# Reading an antibody interface with E. coli diguanylate cyclase

A tyrosine stands on a helix of this Escherichia coli diguanylate cyclase, among acidic, basic and hydrophobic neighbours, and both chains of the starting antibody Fv reached toward it. No binding was measured here: every structure and outcome was computed.

Target: MTTSAVVIMFSATGGDEFIIVLTEASENETLRTAERIRSRVEKTKLKAANGEDIALSLSIGAAMFNGHPDYERLIQIADEALYIAKRRGRNRVELWKASL

Starting Fv: VH: QVQLVQSGGEVKKPGASVKVSCKASGYTFTKYPISWVRQAPGQGLEWMGWIHSYFGITNYEQKFQGRVTMTTDTSTGTAYMELRSLTSDDTAVYYCARGLRPDYPYPVRSPMSVWGQGTTVTVSS VL: DIQLTQSPDSLAVSLGERATINCKSSQSLLFKPINRNRLAWYQQKPGQPPKLLIYWASTRASGVPDRFSGSGSGTDFTLTISSLQAEDVAVYYCQQYYSDTWTFGGGTKVDIK

Computed backbone of the complex, before any changes:
């Protein structure tokens, strides 16, 4: 009953997308971790080959489910949450809980 | 059970606007986007856009950007599509449609499984 | 911006024979993390709204007869009617829901030969 599956999808401003699957993460832990990552990326400055500063941001969609997840469905939900994060201004976290 | 019922046909003059309604029933209205699709006589289907009331997000096809406004009234479960500056090229049947019922909250990008009956809009002088 | 090209524009098939409709996309519709294509097929009969037949390129919607099947991946997709029935006379459309803006193919009219 307390076991959770969490899928986190990340989209960086450069277009790269990443996926992480976690087990046994709480909603609050997931939100705090995702927000910490987003904030660290936002504050990080990189240099292009020409010396210009590159501003980075990370949009994050996460889905969680208590119980025995259909991981394909959970990945689809995380992708939809990521899509909404991008549509609502990017550089933000959307966490959605799947229900039975 | 799940049903989309549209307003009746309309005849409009060039330059006018039309607002078509789509009354939803049998499901949680805010969980799904409503798409609008039109079909000119003898022609194929043309996606116009969708609105997702929970997120307050609209997504319009570029051709209609600036001429179309999609809104909802969540208290009545009704979606609206308003098309402005009508020309004879806008003569068509206008459909509303709801996405497939998934097992997860707030589907956004899904195929259109439930369709309204269509609303004929005729633009003529 | 994803363009879908259907072929043929029209098709006449004898009752009980196989009908094959193609849809080509200007870019891949594959959502790689779960290996699924965001492509749907619709049937539309005169005076009626479209009816969803297939989604995820190959999954039949509820209540759709087994004679309808979808196949393909990436940019090339096929709708097959294995044994054409009189009630299958309609126009068939493919549609992508991969990008922000959705598009339909131009349609394929299926008639009885």
């Amino acid at each position: 009953m307390t076991t959770s599956a969490v899928v986190i999808m990340f989209s960086a401003t450069g277009g790269d997308e990443f996926i992480i699957v976690l087990t046994e993460a709480s909603e609050n832990e997931t939100l705090r971790t995702a927000e910490r990552i987003r904030s660290r990326v936002e504050k990080t400055k990189l240099k292009a080959a020409n010396g210009e500063d590159i501003a980075l941001s990370l949009s994050i969609g996460a889905a969680m489910f208590n119980g025995h997840p259909d991981y394909e469905r959970l990945i689809q939900i995380a992708d939809e949450a990521l899509y909404i994060a991008k549509r609502r201004g990017r550089n933000r976290v959307e966490l959605w809980k799947a229900s039975l | 059970q799940v049903q989309l019922v549209q307003s009746g046909g309309e005849v409009k003059k060039p330059g006018a606007s039309v607002k078509v309604s789509c009354k939803a029933s049998g499901y949680t209205f805010t969980k799904y986007p409503i798409s609008w699709v039109r079909q000119a006589p003898g022609q194929g289907l043309e996606w116009m856009g969708w609105i997702h009331s929970y997120f307050g997000i609209t997504n319009y096809e570029q051709k209609f950007q600036g001429r179309v406004t999609m809104t909802t009234d969540t208290s009545t479960g009704t979606a609206y599509m308003e098309l402005r500056s009508l020309t004879s090229d806008d003569t068509a049947v206008y459909y509303c449609a709801r996405g497939l019922r998934p097992d997860y909250p707030y589907p956004v990008r899904s195929p259109m499984s439930v369709w309204g009956q269509g609303t004929t809009v005729t633009v003529s002088s | 911006d994803i363009q879908l090209t259907q072929s043929p524009d029209s098709l006449a098939v004898s009752l009980g024979e196989r009908a094959t409709i193609n849809c080509k996309s200007s870019q891949s519709l594959l959502f790689k993390p779960i290996n699924r294509n965001r492509l749907a097929w619709y049937q539309q009969k005169p005076g009626q709204p479209p009816k969803l037949l297939i989604y995820w390129a190959s999954t039949r919607a509820s209540g759709v007869p087994d004679r309808f099947s979808g196949s393909g991946s990436g940019t090339d997709f096929t709708l097959t009617i294995s044994s054409l029935q009189a009630e299958d006379v309609a126009v068939y459309y493919c549609q992508q829901y991969y990008s922000d803006t959705w598009t339909f193919g131009g349609g394929t009219k299926v008639d009885i030969k």

Numbering runs sequentially along each chain, without an antibody numbering scheme. Each variant was built on the working design, the best so far, and compared with it.

## Heavy-chain Phe55→Gly and light-chain Ile34→Asp

For this variant, predicted target affinity was far lower than the working design's. Heavy-chain Phe55, in CDR-H2, had rested against the target's Ile84, Arg88 and Trp96, and light-chain Ile34, in CDR-L1, against its Glu72, Ile75 and Gln76. The variant could not be placed reliably. Glycine removes a ring and aspartate brings negative charge near a glutamate, so either could have hurt.

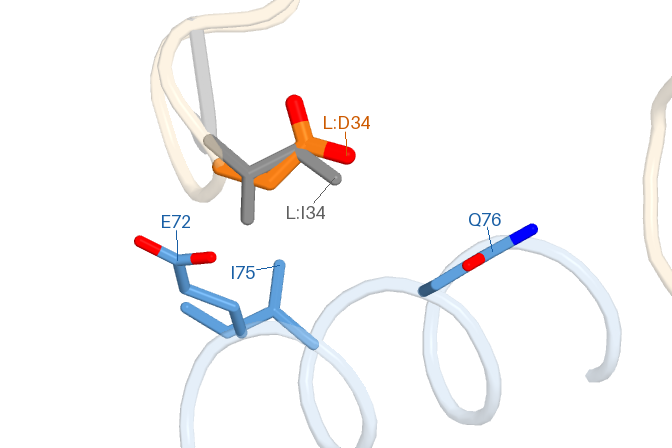
Light-chain Ile34→Asp beside target Glu72, Ile75 and Gln76, with the old side chain gray, the new one orange and the target blue. Dashes in these pictures mark polar contacts in a single prediction; the text goes by what most predictions agree on, which may be fewer bonds.

## Heavy-chain Arg109→Gln and light-chain Arg36→His/Arg38→Tyr

These mutations made the modelled interaction far weaker, leaving no dependable pose. Heavy-chain Arg109, in CDR-H3, had formed salt bridges with target Asp79 and Glu80. Light-chain Arg36 and Arg38 had paired with target Glu72 and Asp79, respectively. Stripping so much positive charge from opposite an acidic surface was the likely problem.

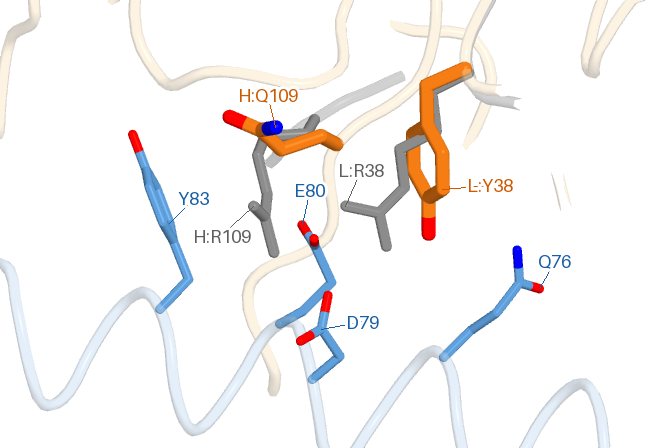
Heavy-chain Arg109→Gln and light-chain Arg38→Tyr, laid onto the earlier pose near target Gln76, Asp79, Glu80 and Tyr83.

## Heavy-chain Asp103→Ser/Tyr106→Asn

Predicted binding was judged far worse. In CDR-H3, Asp103 had made a salt bridge with target Arg73, while Tyr106 lay against target Trp96. Small polar replacements offer neither the charge nor the broad surface, but with the variant's position uncertain, the cause remained open.

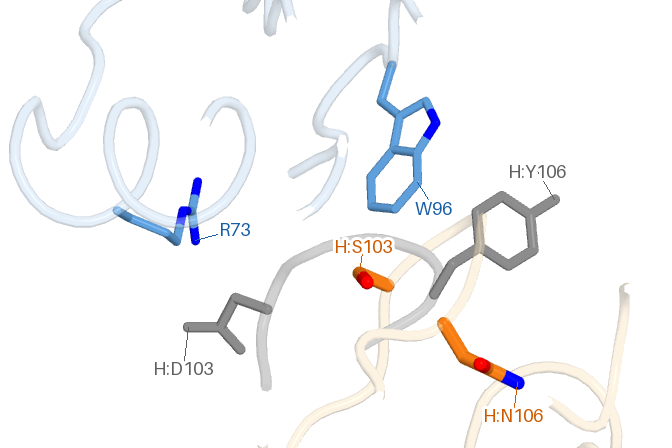
Heavy-chain Asp103→Ser/Tyr106→Asn, laid onto the earlier pose near target Arg73 and Trp96.

## Heavy-chain Phe55→Gln/Val108→Ile/Arg109→Asp

This variant probably bound far less strongly, according to the prediction, and found no convincing placement. Heavy-chain Val108 had nestled against target Tyr83 and Ile84, its backbone hydrogen-bonded to Glu80. Isoleucine was a modest change there. Likelier culprits were the lost Phe55 ring and the charge reversal at 109, opposite target Asp79 and Glu80.

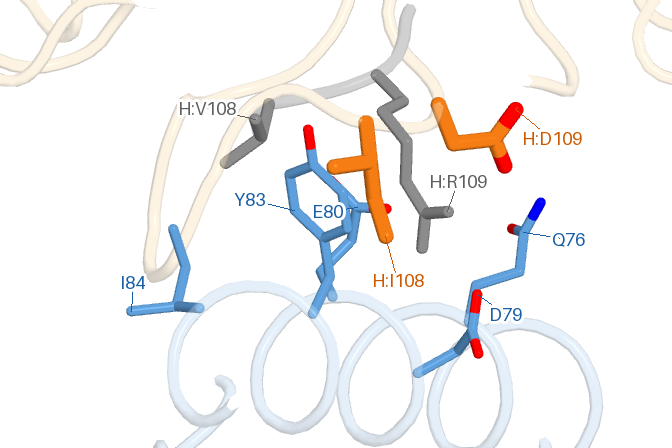
Heavy-chain Val108→Ile/Arg109→Asp, laid onto the earlier pose near target Gln76, Asp79, Glu80, Tyr83 and Ile84.

## Heavy-chain Arg101→Asn and light-chain Pro33→Trp

The modelled complex bound more tightly, and this variant became the working design. Light-chain Pro33 had only grazed target Ile75. Tryptophan spread across the target's strand residues Met9, Glu17, Phe18 and Ile19, and hydrogen-bonded to Glu17. Heavy-chain position 101 made no lasting contact before or after, so the large ring covering a mostly hydrophobic patch was the likelier contributor, though it was not tested alone.

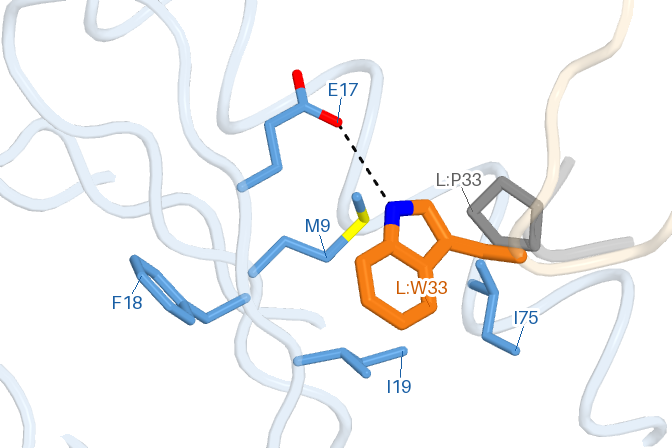
Light-chain Pro33→Trp with target Met9, Glu17, Phe18, Ile19 and Ile75.

## Heavy-chain Asp103→Trp/Tyr104→Gln and light-chain Trp33→His

Had these mutations been adopted, the target would be expected to be held about equally tightly. Light-chain His33 kept only target Ile19 from the strand patch. Heavy-chain Gln104 retained target Ile77 but lost the tyrosine's contact with Glu80. Meanwhile, heavy-chain Trp103 traded the salt bridge for packing against target Arg73, Gln76 and Ile77, perhaps offsetting those losses. The working design stayed unchanged.

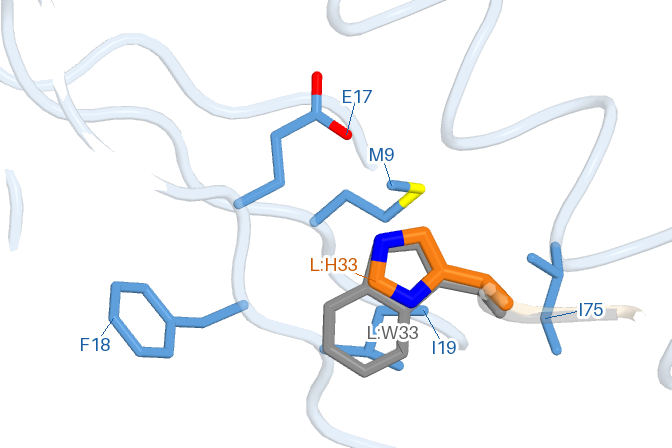
Light-chain Trp33→His with target Met9, Glu17, Phe18, Ile19 and Ile75.

## Heavy-chain Trp50→Phe/Tyr104→Val and light-chain Trp56→Asn

Predicted affinity was similar to the working design's, so nothing was carried forward. Heavy-chain Phe50 met target Tyr83 as tryptophan had. Heavy-chain Val104 kept target Ile77 and Glu80 and added Gln76, which light-chain position 56, in CDR-L2, no longer touched. Smaller hydrophobic side chains apparently sufficed at both heavy-chain positions, although contacts also shifted elsewhere.

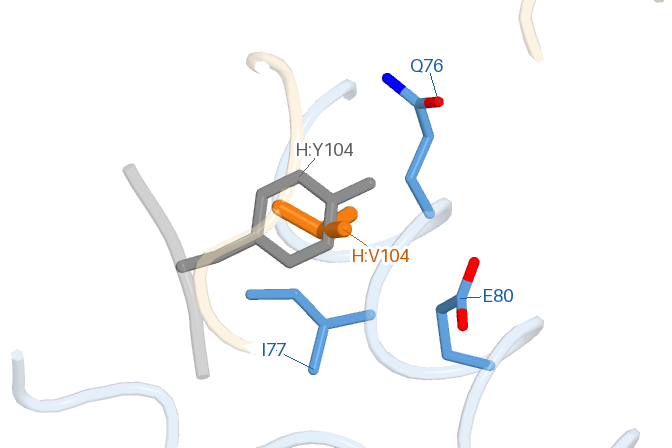
Heavy-chain Tyr104→Val near target Gln76, Ile77 and Glu80, with the old binder laid onto the new pose.

## Heavy-chain Pro105→Trp and light-chain Ile34→Met

Relative to the working design, this pair weakened the predicted interaction. Heavy-chain Pro105 had touched target Ile77 and Trp96, whereas the bulkier tryptophan kept only Ile77. Light-chain Met34 retained the isoleucine's partners. Proline's compact, rigid ring may have suited this stretch of CDR-H3, though a cost from the more flexible methionine could not be excluded.

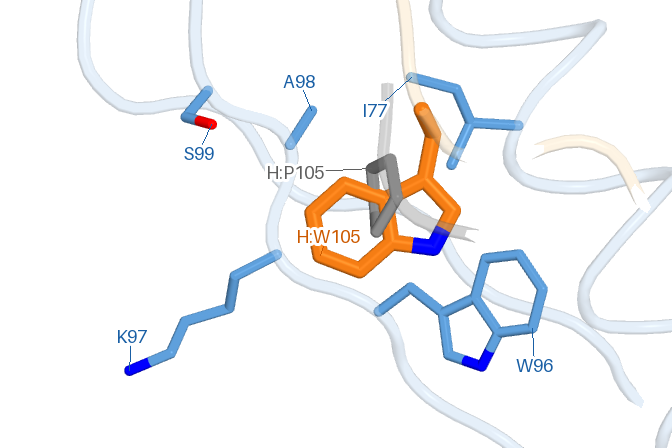
Heavy-chain Pro105→Trp with target Ile77, Trp96, Lys97, Ala98 and Ser99.

## Heavy-chain Asn59→Leu/Tyr104→Phe and light-chain Trp33→Leu

Computed binding came out worse. Heavy-chain Leu59 leaned on target Arg87, which asparagine had only brushed, and heavy-chain Phe104 added target Gln76 to its contacts. However, light-chain Leu33 left the strand patch and touched only target Ile75, while heavy-chain Thr58 lost its backbone hydrogen bond to target Arg87. These losses may have outweighed the gains, which included new light-chain salt bridges.

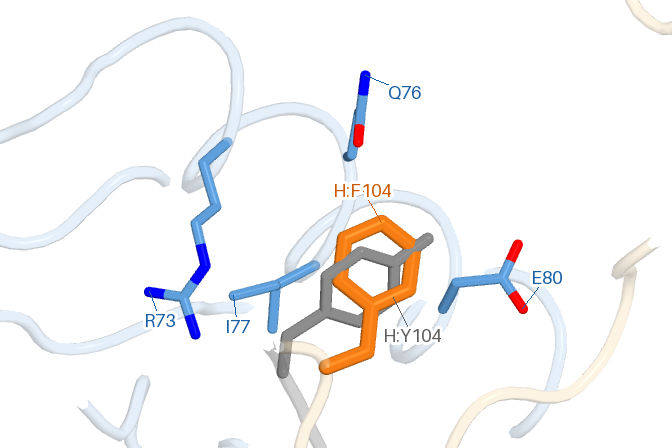
Heavy-chain Tyr104→Phe with target Arg73, Gln76, Ile77 and Glu80.

## Heavy-chain Phe55→Val/Asn59→Ile and light-chain Asp100→Ile

This variant was predicted to bind less strongly. Heavy-chain Val55 kept target Ile84 and gained a backbone hydrogen bond to Arg88, but no longer reached Trp96. Heavy-chain Ile59 settled against target Tyr83 and Arg87. In CDR-L3, light-chain Ile100 replaced the aspartate's hydrogen bond to target Tyr83 with simple packing. The added hydrophobic contact seemingly could not make up for the missing ring and polar bonds.

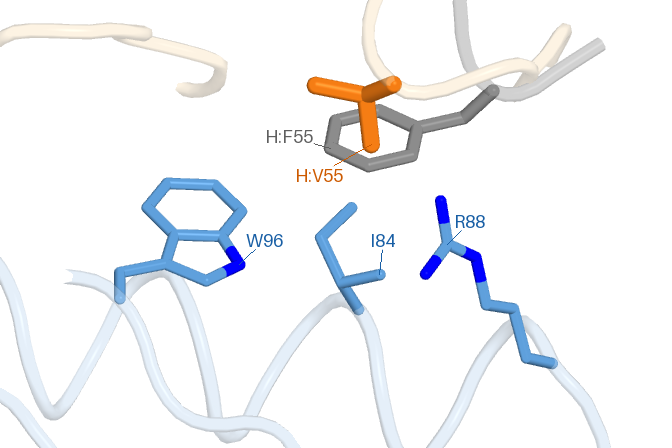
Heavy-chain Phe55→Val with target Ile84, Arg88 and Trp96.

## Heavy-chain Ile57→Gln/Tyr104→Lys/Arg109→His

The complex was computed to bind far less tightly, with no trustworthy pose. Heavy-chain Ile57 had rested on target Arg87, and Tyr104 on target Ile77 and Glu80. Histidine at 109, shorter than arginine and usually neutral, was a poor candidate for bridging target Asp79 and Glu80. Every replacement of Arg109 had now coincided with a large predicted loss, always alongside other mutations.

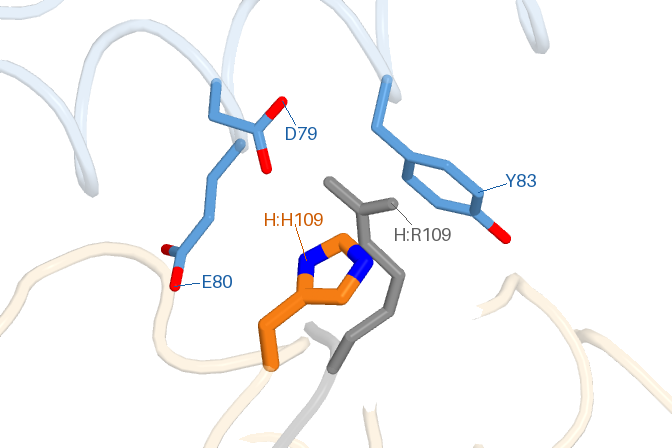
Heavy-chain Arg109→His with target Asp79, Glu80 and Tyr83.

## Heavy-chain Tyr106→Arg and light-chain Arg36→Ser

With these mutations, the predicted hold on the target was about equally tight, and the working design stood. Heavy-chain Arg106 only skimmed target Trp96, where tyrosine had packed. Light-chain Ser36 gave up the salt bridge to target Glu72 and just brushed Gln76. Neither original contact appeared essential.

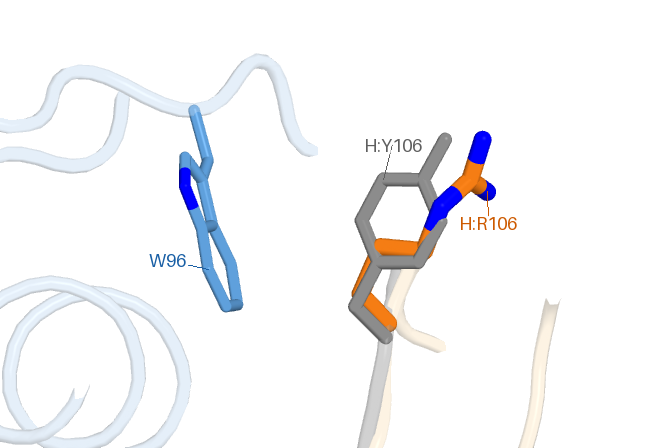
Heavy-chain Tyr106→Arg beside target Trp96.

## Heavy-chain Pro102→Tyr/Tyr104→Phe and light-chain Arg36→Phe

Predicted affinity was higher, making this the new working design. Heavy-chain Phe104 added target Arg73 and Gln76 to the Ile77 and Glu80 that tyrosine had touched. Light-chain Phe36 exchanged the Glu72 salt bridge for contact with target Gln76, and light-chain Arg38 gained a bridge to target Glu80. Hydrogen bonds from heavy-chain Val108 and light-chain Trp33 were lost.

Broader coverage of the helix may have helped, but Phe104 had also appeared in a variant predicted to be weaker. Heavy-chain Tyr102, like the proline before it, had no stable target contact, though it could have reshaped the loop.

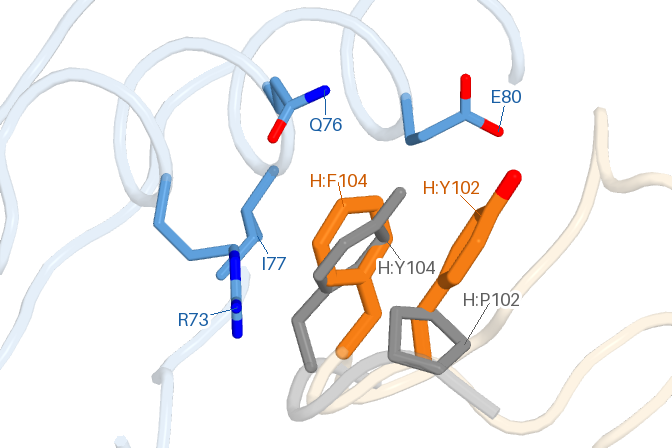
Heavy-chain Pro102→Tyr/Tyr104→Phe with target Arg73, Gln76, Ile77 and Glu80.

## Heavy-chain Val108→His and light-chain Phe31→Met

These mutations made the modelled interaction weaker. Heavy-chain His108 kept target Tyr83 and Ile84 and added hydrogen bonds to Glu80. Light-chain Met31 retained target Asp79 but lost the phenylalanine's contacts with Met9 and Ile75. Uncovering that hydrophobic surface may have cost more than the hydrogen bonds returned, especially since polar groups must shed water to pair.

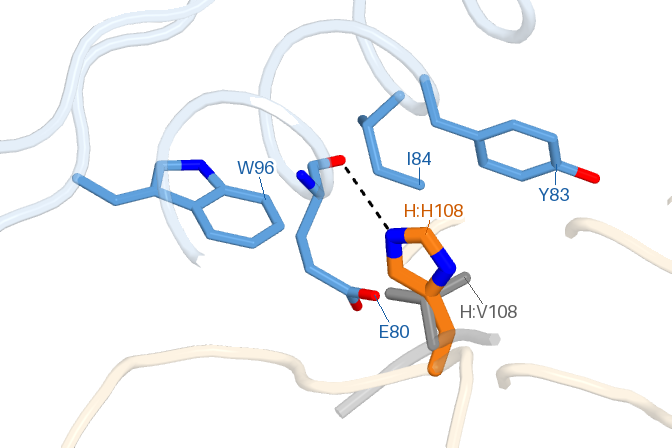
Heavy-chain Val108→His with target Glu80, Tyr83, Ile84 and Trp96.

## Heavy-chain Tyr106→Lys and light-chain Asp100→His

Binding was judged worse in the prediction. Heavy-chain Lys106 hardly reached target Trp96, and light-chain His100 lay against target Tyr83 without the aspartate's hydrogen bond. Because arginine at 106 had been tolerated with similarly faint contact, the missing hydrogen bond was the stronger suspect.

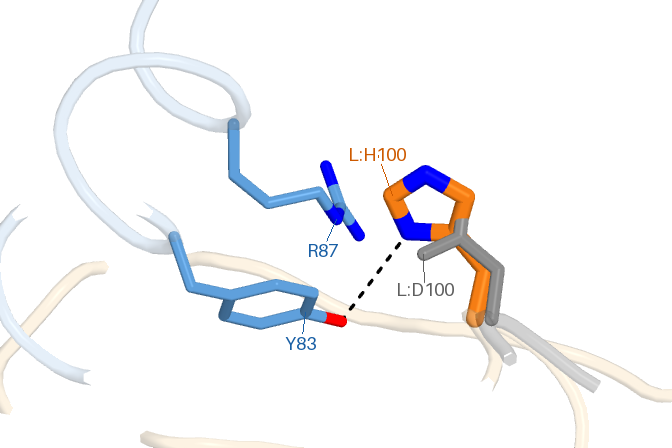
Light-chain Asp100→His with target Tyr83 and Arg87.

## Heavy-chain Ser110→Thr and light-chain Phe36→Arg/Trp102→Val

This variant was expected to bind about as strongly and was not kept. Light-chain Arg36 restored the salt bridge to target Glu72 in place of the Gln76 contact, while light-chain Arg38 lost its bridge to target Glu80. The other mutated positions had no persistent target contact in either form. Position 36 seemed to accept either a charge or a ring.

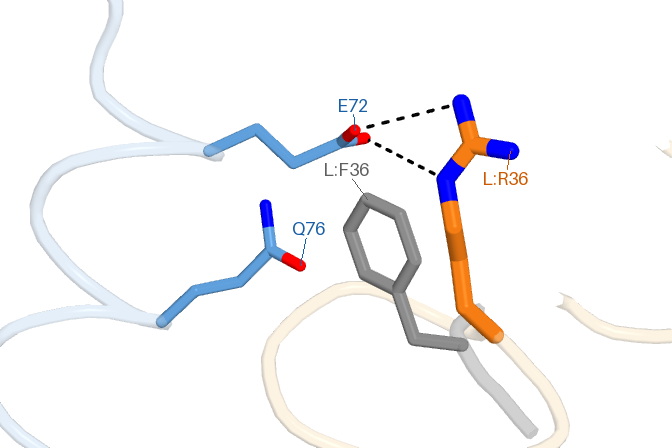
Light-chain Phe36→Arg with target Glu72 and Gln76.

## Heavy-chain Phe55→Leu/Asp103→Tyr and light-chain Phe36→Asn

The modelled complex bound less tightly than the working design. Heavy-chain Tyr103 left the aspartate's contact with target Leu100 to meet Arg73 and Ile77 and hydrogen-bond to Gln76. Light-chain Asn36 scarcely touched target Gln76. Heavy-chain Leu55 kept target Ile84 and Arg88 but, like valine, missed Trp96, again suggesting that the aromatic ring mattered.

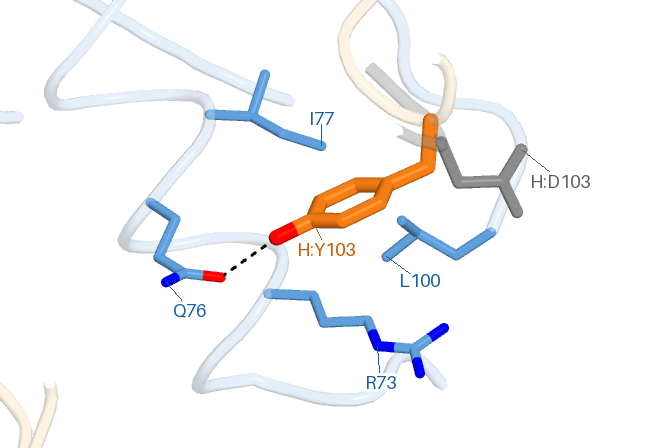
Heavy-chain Asp103→Tyr with target Arg73, Gln76, Ile77 and Leu100.

## The final design

The best design overall carried heavy-chain Arg101→Asn/Pro102→Tyr/Tyr104→Phe and light-chain Pro33→Trp/Arg36→Phe. Its predicted binding was far better than the starting Fv's, with moderate confidence in the modelled interface.

Final Fv: VH: QVQLVQSGGEVKKPGASVKVSCKASGYTFTKYPISWVRQAPGQGLEWMGWIHSYFGITNYEQKFQGRVTMTTDTSTGTAYMELRSLTSDDTAVYYCARGLNYDFPYPVRSPMSVWGQGTTVTVSS VL: DIQLTQSPDSLAVSLGERATINCKSSQSLLFKWINFNRLAWYQQKPGQPPKLLIYWASTRASGVPDRFSGSGSGTDFTLTISSLQAEDVAVYYCQQYYSDTWTFGGGTKVDIK

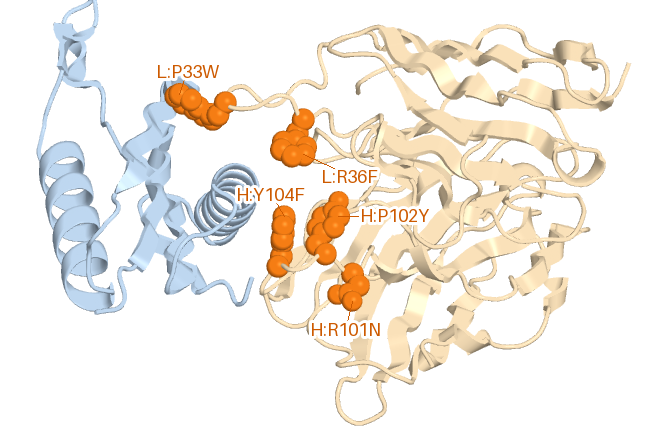
The whole final complex, with the target pale blue, the binder pale orange and side chains that differ from the start as orange spheres.

## What this target wants

Because mutations always came in groups, each preference is an inference. The predictions favored positive charge opposite target Asp79 and Glu80, supplied by heavy-chain Arg109 and light-chain Arg38. Around target Tyr83, they favored hydrophobic support from heavy-chain positions 50 and 108, plus a hydrogen bond from light-chain Asp100.

They also favored aromatic rings on the flanking patches: heavy-chain Phe55 against target Ile84, Arg88 and Trp96, light-chain Phe31 against target Met9 and Ile75, and light-chain Trp33 across the target's strands. Heavy-chain Phe104 suited the helix around target Ile77, with compact Pro105 beside it. Heavy-chain positions 103, 104 and 106 and light-chain position 36 each tolerated some substitutions.

The predictions argued against removing or reversing the charge at heavy-chain 109, replacing the rings at heavy-chain 55 or light-chain 31, putting an acid at light-chain 34, and giving up the light-chain hydrogen bond to target Tyr83.